Mutations in a minibinder against a DUF2533 protein

The target was a DUF2533 domain-containing protein from Bacillaceae.

Target sequence: MSNVHEAISQHSKKQHNHIQSFLRLEAKRESFIEEAIQLCVNSLPFDVDKINQVTKQMNHLATEGIVPTRKLVTTDMVLEFVKRKYHK

Starting binder sequence: SEEELRERLARRLFESILRIYRSVARQYGVSEEDVREAARILREFFEEMGYDPRLAERLEDAFLDEFLGQ

In silico complex, binder last:
């Protein structure tokens, strides 16, 4: 049974590291989304490529464990969010 | 919120640990002593990772309940 407890400990450490990676990527993705929103609010050109580069990394991470996926972001999603939140 | 996301991920991790231990318990059997040691290790792990001690205690209790019927 000691080997099972060691295996569970190794599993838990591995998955914790996965969770930390996910949280870093989530924060990065949210920062890029906010950047796109601010550009859109100011009627400046924006794109979603940086957001979706991170989204794809997160979805790759999700194939190996317990972390959730995130949807790809479209320019229409950003436009609609700005319209609804800022009444534009 | 970030706090809600962290808790959801902790519960998903807990569920993955339960799946592993269920498999071991079904295939080889586990003693009460084994289950209690595993539960303590689980609680200490979550506390070490910085989760709320109350959450860690609740997860320990859920583990004990599943395998010891408490």
């Amino acid at each position: 049974m000691s080997n099972v407890h060691e295996a569970i400990s190794q599993h838990s450490k591995k998955q914790h590291n996965h969770i930390q990676s996910f949280l870093r990527l989530e924060a990065k993705r949210e920062s890029f989304i906010e950047e796109a929103i601010q550009l859109c609010v100011n009627s400046l050109p924006f794109d979603v490529d940086k957001i979706n580069q991170v989204t794809k990394q997160m979805n790759h991470l999700a194939t190996e464990g317990i972390v959730p996926t995130r949807k790809l972001v479209t320019t229409d999603m950003v436009l609609e969010f700005v319209k609804r939140k800022y009444h534009k | 919120s970030e706090e809600e996301l962290r808790e959801r991920l902790a519960r998903r991790l807990f569920e993955s640990i339960l799946r592993i231990y269920r498999s071991v318990a079904r295939q080889y059997g586990v003693s009460e002593e084994d289950v209690r040691e595993a539960a303590r290790i689980l609680r200490e792990f979550f506390e070490e990772m910085g989760y709320d001690p109350r959450l860690a205690e609740r997860l320990e209790d859920a583990f004990l309940d599943e395998f010891l019927g408490q």

All structures and all judgments of binding here came from computation, not from experiment.

The first mutant, Leu9Phe+Tyr21Trp, came out far behind the starting design in the prediction. In the binder's first helix, Leu9 had rested against target Ile19, Phe22, Leu23 and Val67, and Tyr21 against target Val4 and Ile8. The mutant could not be placed reliably. Either larger ring may have crowded its hydrophobic patch, and the starting design remained the baseline.

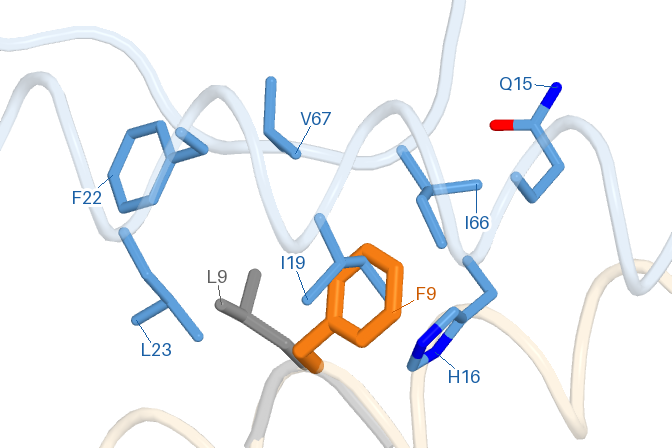
Leu9Phe laid onto the earlier pose near target Ile19, Phe22, Leu23 and Val67, with the old side chain gray, the new one orange and target residues blue. Here and below, any dashes link polar atoms that lie close in one sampled model; the text goes by what most predictions agree on, which may be fewer bonds.

Phe45Tyr, in the second helix, was expected to reduce affinity. Phe45 had lain across target Ser12, Lys13 and His16, and adding a hydroxyl left the pose uncertain. Although these neighbors are polar, the hydroxyl may have found neither room nor a hydrogen-bond partner.

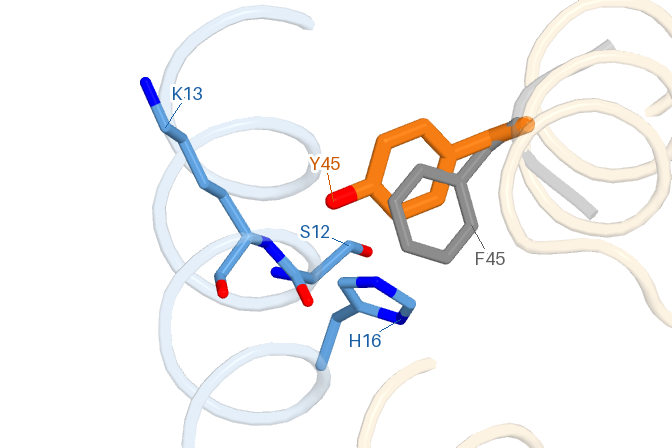
Phe45Tyr beside target Ser12, Lys13 and His16.

With Arg6Glu+Leu9Glu+Phe45Tyr+Met49Arg, the modelled interface deteriorated sharply. Arg6 had touched target Leu23, and Met49 target His16. The mutant reversed one charge, put charges in place of nonpolar Leu9 and Met49, and repeated the tyrosine substitution. No dependable pose emerged, and the effects could not be separated.

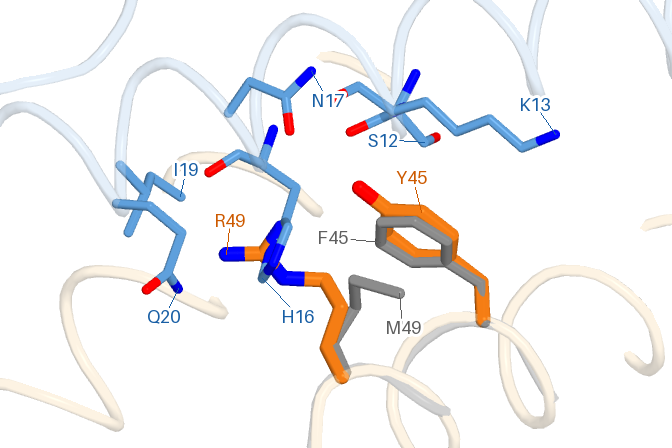
Phe45Tyr and Met49Arg laid onto the earlier pose near target Ser12, Lys13, His16 and Gln20.

Leu5His greatly decreased predicted affinity. Leu5, near the start of the first helix, had leaned on target Phe22 and Leu23. The mutant's placement was uncertain, but a polar imidazole was probably a poor match for these nonpolar side chains.

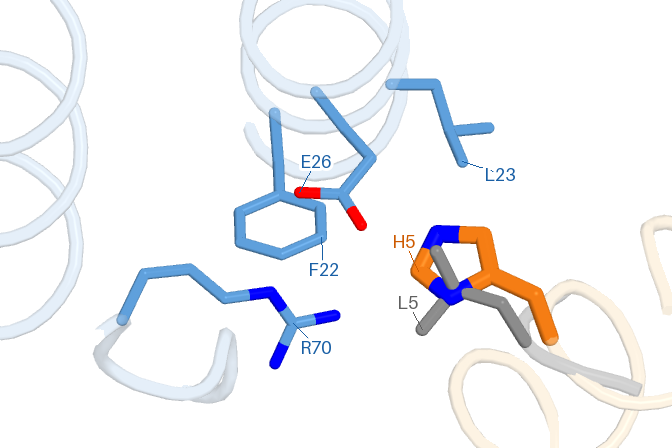
Leu5His laid onto the earlier pose near target Phe22, Leu23 and Glu26.

Leu9Glu alone came out far behind in the prediction and gave no trustworthy pose. A carboxylate in the leucine's place, among target Ile19, Phe22, Leu23 and Val67, would probably have shed water with nothing to compensate its charge.

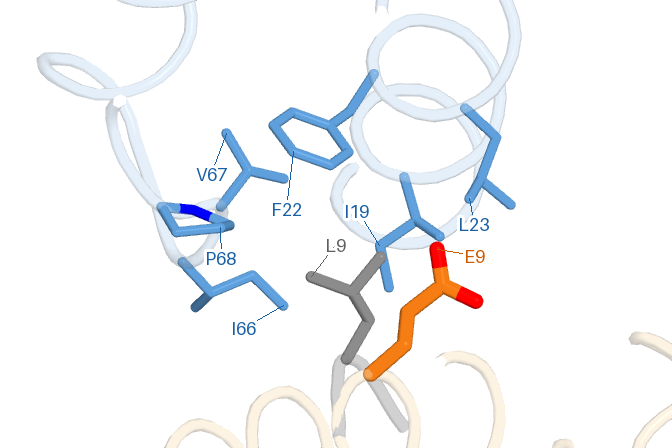
Leu9Glu laid onto the earlier pose near target Ile19, Phe22, Leu23 and Val67.

Glu2Arg+Tyr28Glu was expected to enhance affinity and became the baseline. Glu2 had made no lasting contact, whereas Arg2 lay against target Leu23 and hydrogen-bonded to its backbone, a dual role suited to arginine's long chain and polar tip. Position 28, at the other end of the first helix, had no stable contact before or after. Binder Ile17 also gained contact with target Ile8.

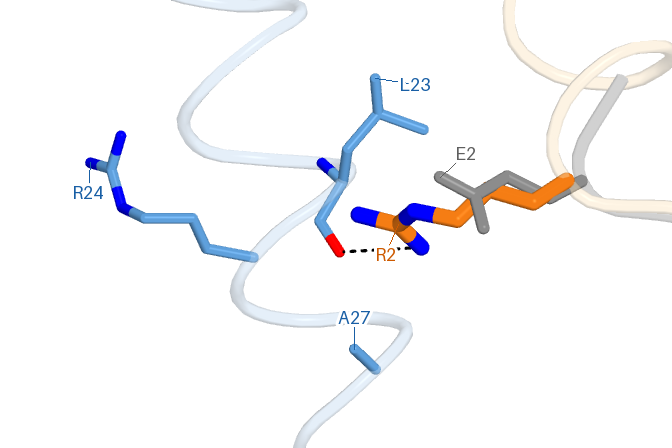
Glu2Arg beside target Leu23, Arg24 and Ala27.

The reversion Arg2Glu left predicted affinity about the same. Position 2 lost its contacts with target Leu23, and binder Tyr51 lost its hydrogen bond and packing with target His16. The earlier gain may therefore have owed more to Tyr28Glu, although the contacts did not explain how. The baseline kept both Arg2 and Glu28.

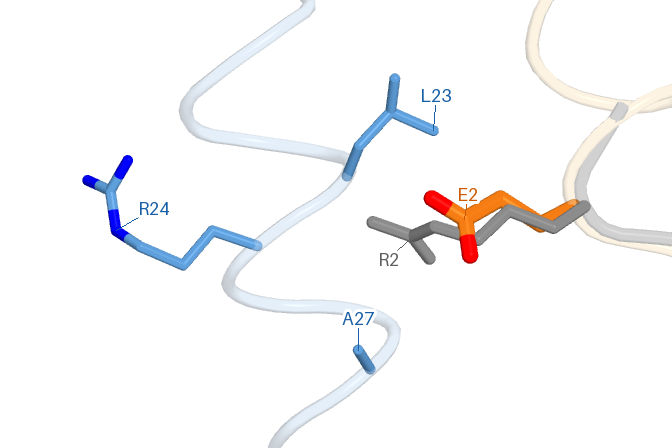
Arg2Glu beside target Leu23, Arg24 and Ala27.

With Arg6Val, the modelled interface improved, and the mutation was carried forward. In the baseline, Arg6 had hydrogen-bonded to target Gln20; valine instead settled against target Leu23. Covering that leucine was plausibly worth more than a polar bond from a flexible side chain. Elsewhere, binder Ile20 gained contact with target Ile8, while binder Phe45 lost target His16.

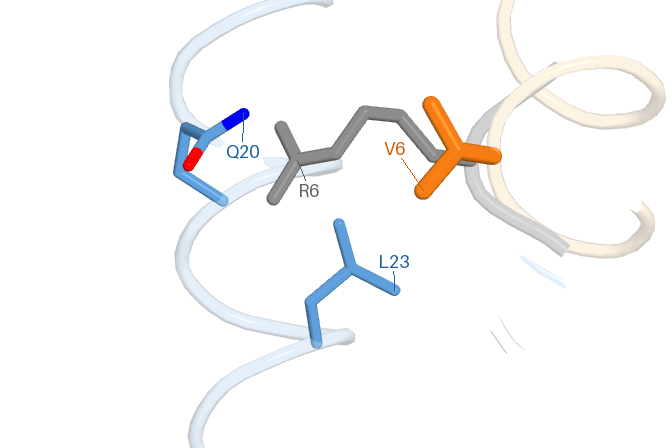
Arg6Val beside target Gln20 and Leu23.

Arg12Ile+Tyr21Gln was expected to reduce affinity greatly. Arg12 had lain along target Ile66 and hydrogen-bonded to its backbone, while Tyr21 had covered target Ile8. An isoleucine side chain cannot donate that bond, and glutamine offers less nonpolar surface than tyrosine. Either loss could have mattered, but there was no reliable pose to examine.

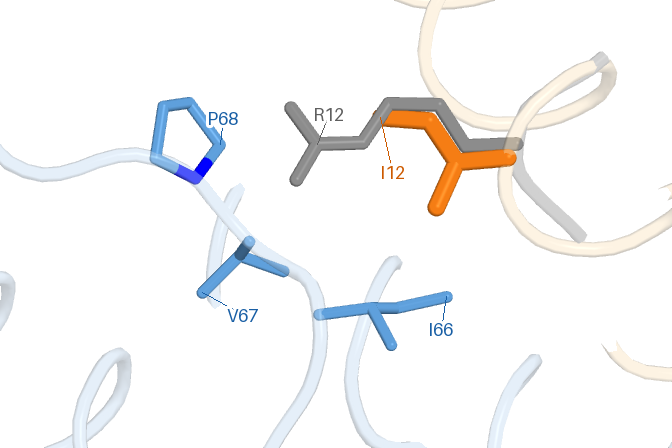
Arg12Ile beside target Ile66, Val67 and Pro68.

For Leu5Ile+Arg12Met+Ile17Leu+Phe45His, predicted affinity decreased steeply, and the binder's position became uncertain. The mutations at 5 and 17 changed the branching of side chains that had met target Phe22 and Leu23, and target Ile8, respectively. Met12 lacked the donor for the backbone of target Ile66, and His45 replaced the ring by target Ser12 and Lys13 with a more polar one. No single cause could be assigned.

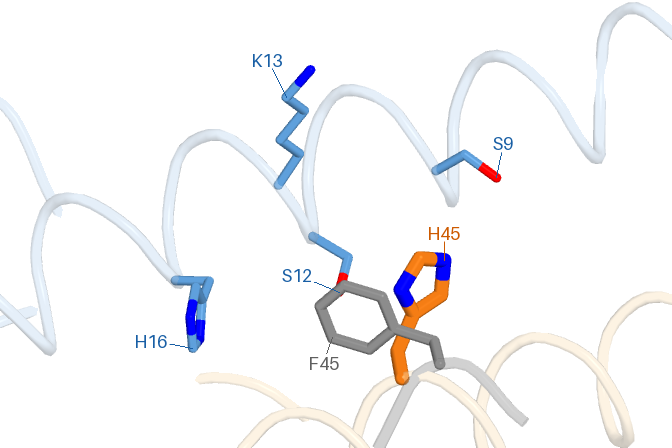
Phe45His beside target Ser9, Ser12, Lys13 and His16.

Glu37Leu+Ala38Leu+Phe45Tyr+Tyr51Gln came out far behind in the prediction and adopted a different pose. Glu37 had touched target His5 and Ala38 had grazed it; now Leu37 met target Leu23 and Leu38 target Ile19. Position 45 moved from target Ser12 and Lys13 to Ile66 and Val67, and loop residue 51 lost its hydrogen bond and packing with target His16. The added leucines may have drawn the second helix toward the patch normally held by the first.

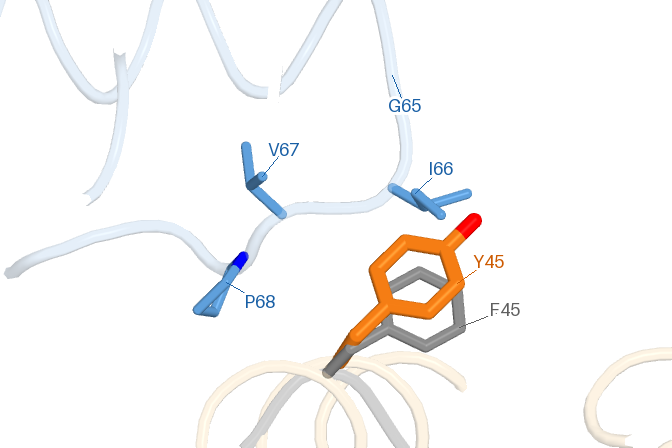
Phe45Tyr near target Ile66 and Val67, with the old binder laid onto the new pose.

Ala38Gly came out about level in the prediction and was not adopted. Removing the methyl group ended only a glancing contact with target His5, which had apparently contributed little.

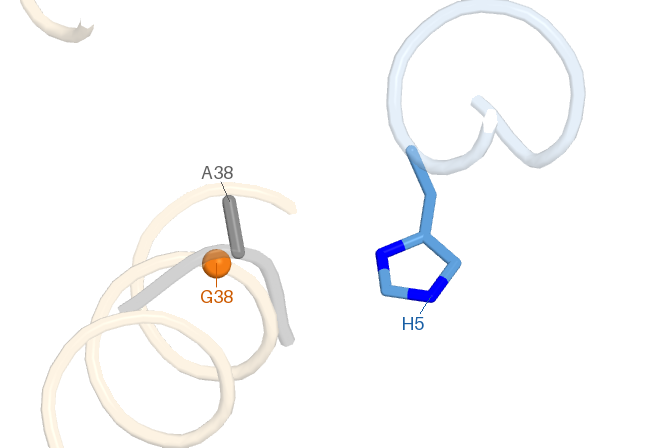
Ala38Gly beside target His5.

Ile20Leu+Ser23Glu+Val24Leu+Ala38Gly increased predicted affinity, and all four mutations entered the baseline. In the first helix, Leu20 kept the contacts with target Ile8 and His11, while Leu24 reached target Ile8 as well as Val4, which valine had already touched. Position 23 still had no steady partner. In the second helix, Gly38 skimmed target His5, and the backbone of binder Asp34 gained a hydrogen bond to that histidine. Fuller hydrophobic coverage by Leu24 was a plausible contributor, though it was not tested alone.

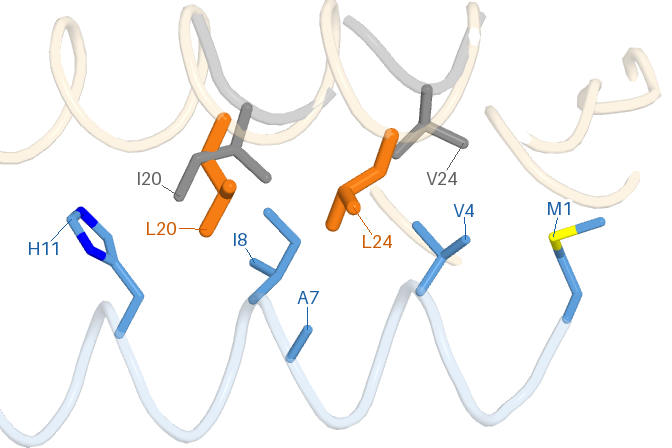
Ile20Leu and Val24Leu beside target Val4, Ala7, Ile8 and His11.

With Leu5Ile+Ile17Met+Asp34Glu+Ile41Leu, the modelled interface deteriorated. Ile5 only brushed target Phe22, Leu23 and Glu26, where leucine had packed against the first two. Met17 kept target Ser12 but lost Ile8, and binder Leu9 lost target Pro68. Glu34 preserved the contacts with target Met1 and His5, and Leu41 that with His5. Chemically conservative changes thus seemed to have loosened the fit of the first helix.

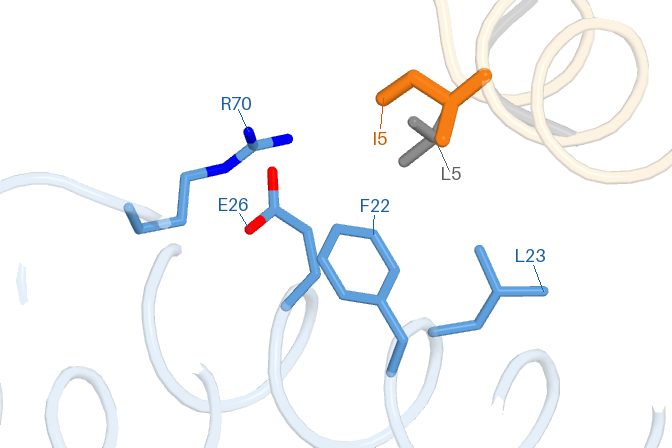
Leu5Ile beside target Phe22, Leu23 and Glu26.

Leu24Met+Asp34Thr was expected to leave affinity essentially unchanged, and the baseline stood. Met24 retained target Val4 but not Ile8, while Thr34 lost target Met1 and the bond to His5. Binder Ile17 and Tyr21 lost target Ile8 and Val4, respectively. However, binder Leu13 gained target Ser12 and His16, and binder Ser16 moved its hydrogen bond from target His11 to Gln15. These rearrangements may have offset the losses.

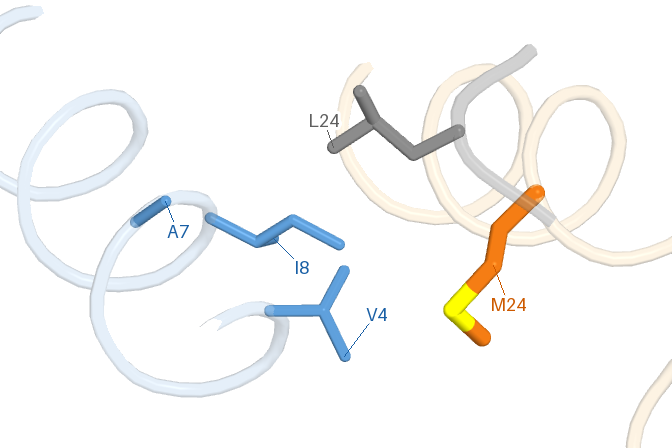
Leu24Met beside target Val4, Ala7 and Ile8.

Arg12Val+Asp34Tyr+Gly38Gln+Ile41Thr came out behind in the prediction. Val12 still touched target Ile66 but made no bond to its backbone. Tyr34 gave up target Met1 while packing against and hydrogen-bonding to target His5. Gln38 merely grazed that histidine, and binder Thr41 and Glu37 lost contact with it. Binder Ile17 and Tyr21 again lost target Ile8 and Val4, and Leu13 gained target His16. The new contacts apparently did not cover the losses.

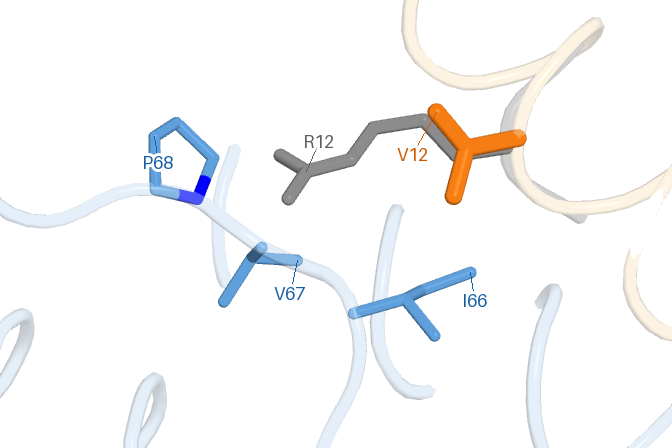
Arg12Val beside target Ile66, Val67 and Pro68.

With Leu9Phe alone, predicted affinity decreased sharply. The ring met the same target residues as leucine had: Ile19, Phe22, Leu23, Val67 and Pro68. Yet binder Leu5 lost target Phe22 and Leu23, and binder Val6 also lost Leu23. The larger side chain probably propped the start of the helix away from the target, keeping its own contacts at its neighbors' expense.

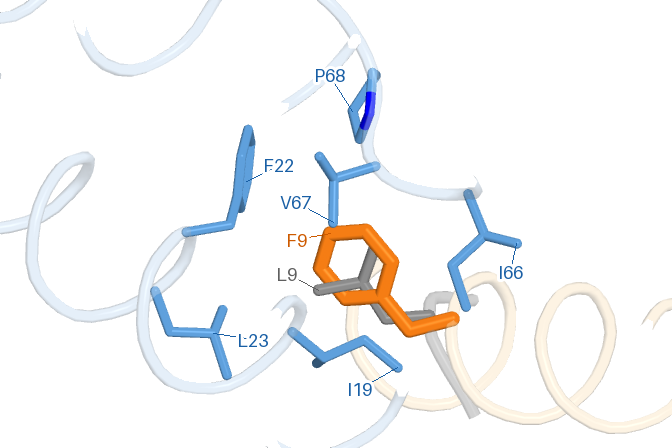
Leu9Phe among target Ile19, Phe22, Leu23, Val67 and Pro68.

Arg2Ile+Arg12Ile+Glu37Ser+Phe45Asn was expected to reduce affinity. Ile2 and Ser37 scarcely reached target Leu23 and His5, against which their longer predecessors had packed. Ile12 stayed on target Ile66 without the backbone hydrogen bond. Asn45 bonded to target Ser9 but gave up the ring's contacts with target Ser12, Lys13 and His16. The new polar bond seemed insufficient to repay these combined losses.

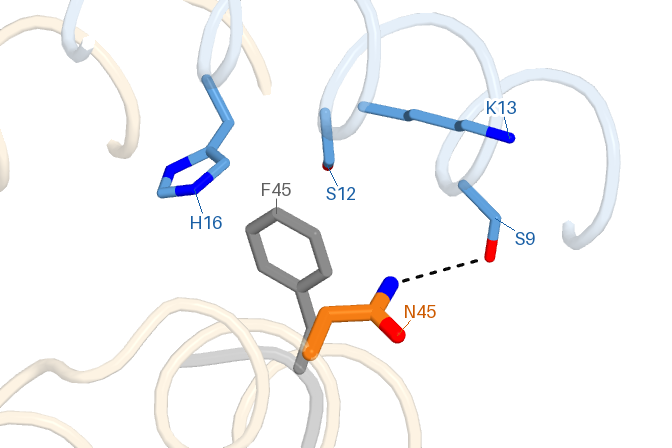
Phe45Asn beside target Ser9, Ser12, Lys13 and His16.

Under Arg2Asp+Leu9Tyr, the modelled interface deteriorated severely. Asp2 no longer reached target Leu23. Tyr9 kept target Ile19, Phe22 and Pro68 but lost Leu23 and Val67. Although binder Leu13 gained target His16, binder Leu5 lost target Phe22, and Arg12 lost its bond to target Ile66. As with phenylalanine, an aromatic ring at position 9 probably disturbed the neighboring helical turns.

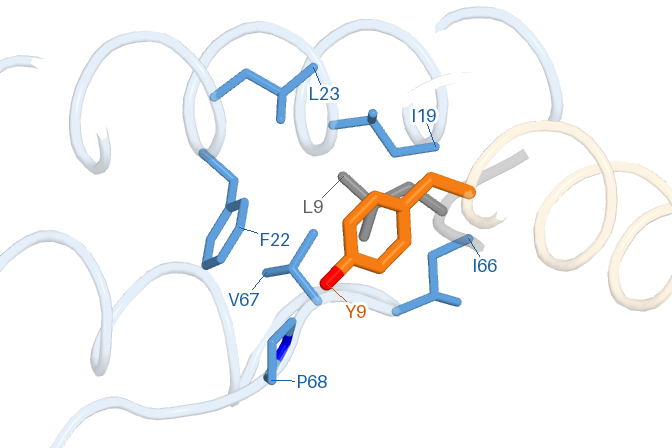
Leu9Tyr among target Ile19, Phe22, Leu23, Val67 and Pro68.

The best design was therefore Glu2Arg+Arg6Val+Ile20Leu+Ser23Glu+Val24Leu+Tyr28Glu+Ala38Gly. It came out far ahead of the starting design in the prediction, and its interface was modelled with confidence.

Final binder sequence: SREELVERLARRLFESILRLYRELARQEGVSEEDVREGARILREFFEEMGYDPRLAERLEDAFLDEFLGQ

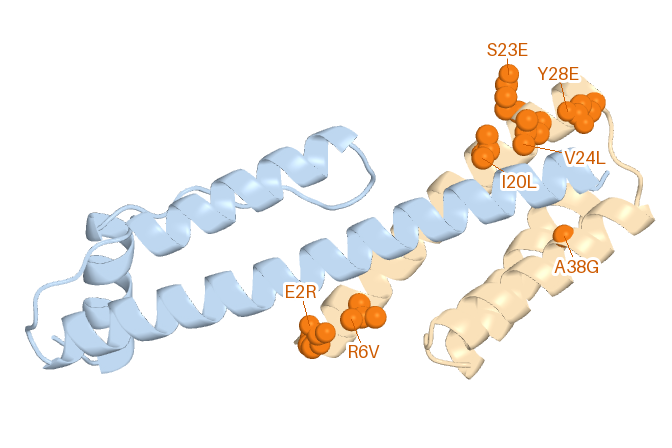
The final complex, with the target pale blue, the binder pale orange and side chains that differ from the start as orange spheres.

The predictions favored a first helix with closely fitted aliphatic side chains. Binder Leu5, Val6, Leu9 and Leu13 covered the patch around target Ile19, Phe22, Leu23, Ile66 and Val67. Single mutations supported leucine over histidine at 5, valine over arginine at 6, and leucine over both phenylalanine and glutamate at 9. Farther along, binder Ile17, Leu20, Tyr21 and Leu24 supplied hydrophobic surface around target Val4 and Ile8.

The favored design also hydrogen-bonded through Arg12 to the backbone of target Ile66. Every mutant lacking that arginine fell behind, although each carried other changes. Binder Ser16, Tyr51 and the Asp34 backbone bonded to target His11, His16 and His5, respectively, but these bonds appeared more dispensable. On the second helix, Glu37 and Ile41 flanked target His5, and position 45 did best as phenylalanine against target Ser12, Lys13 and His16.

The predictions argued against charge or aromatic bulk at binder position 9, a polar ring at 5, and more polar replacements at 45. On the weaker evidence of combined mutations, they also discouraged β-branching at 5, loss of the hydrogen-bond donor at 12, and added leucines at 37 and 38 that might invite a competing pose.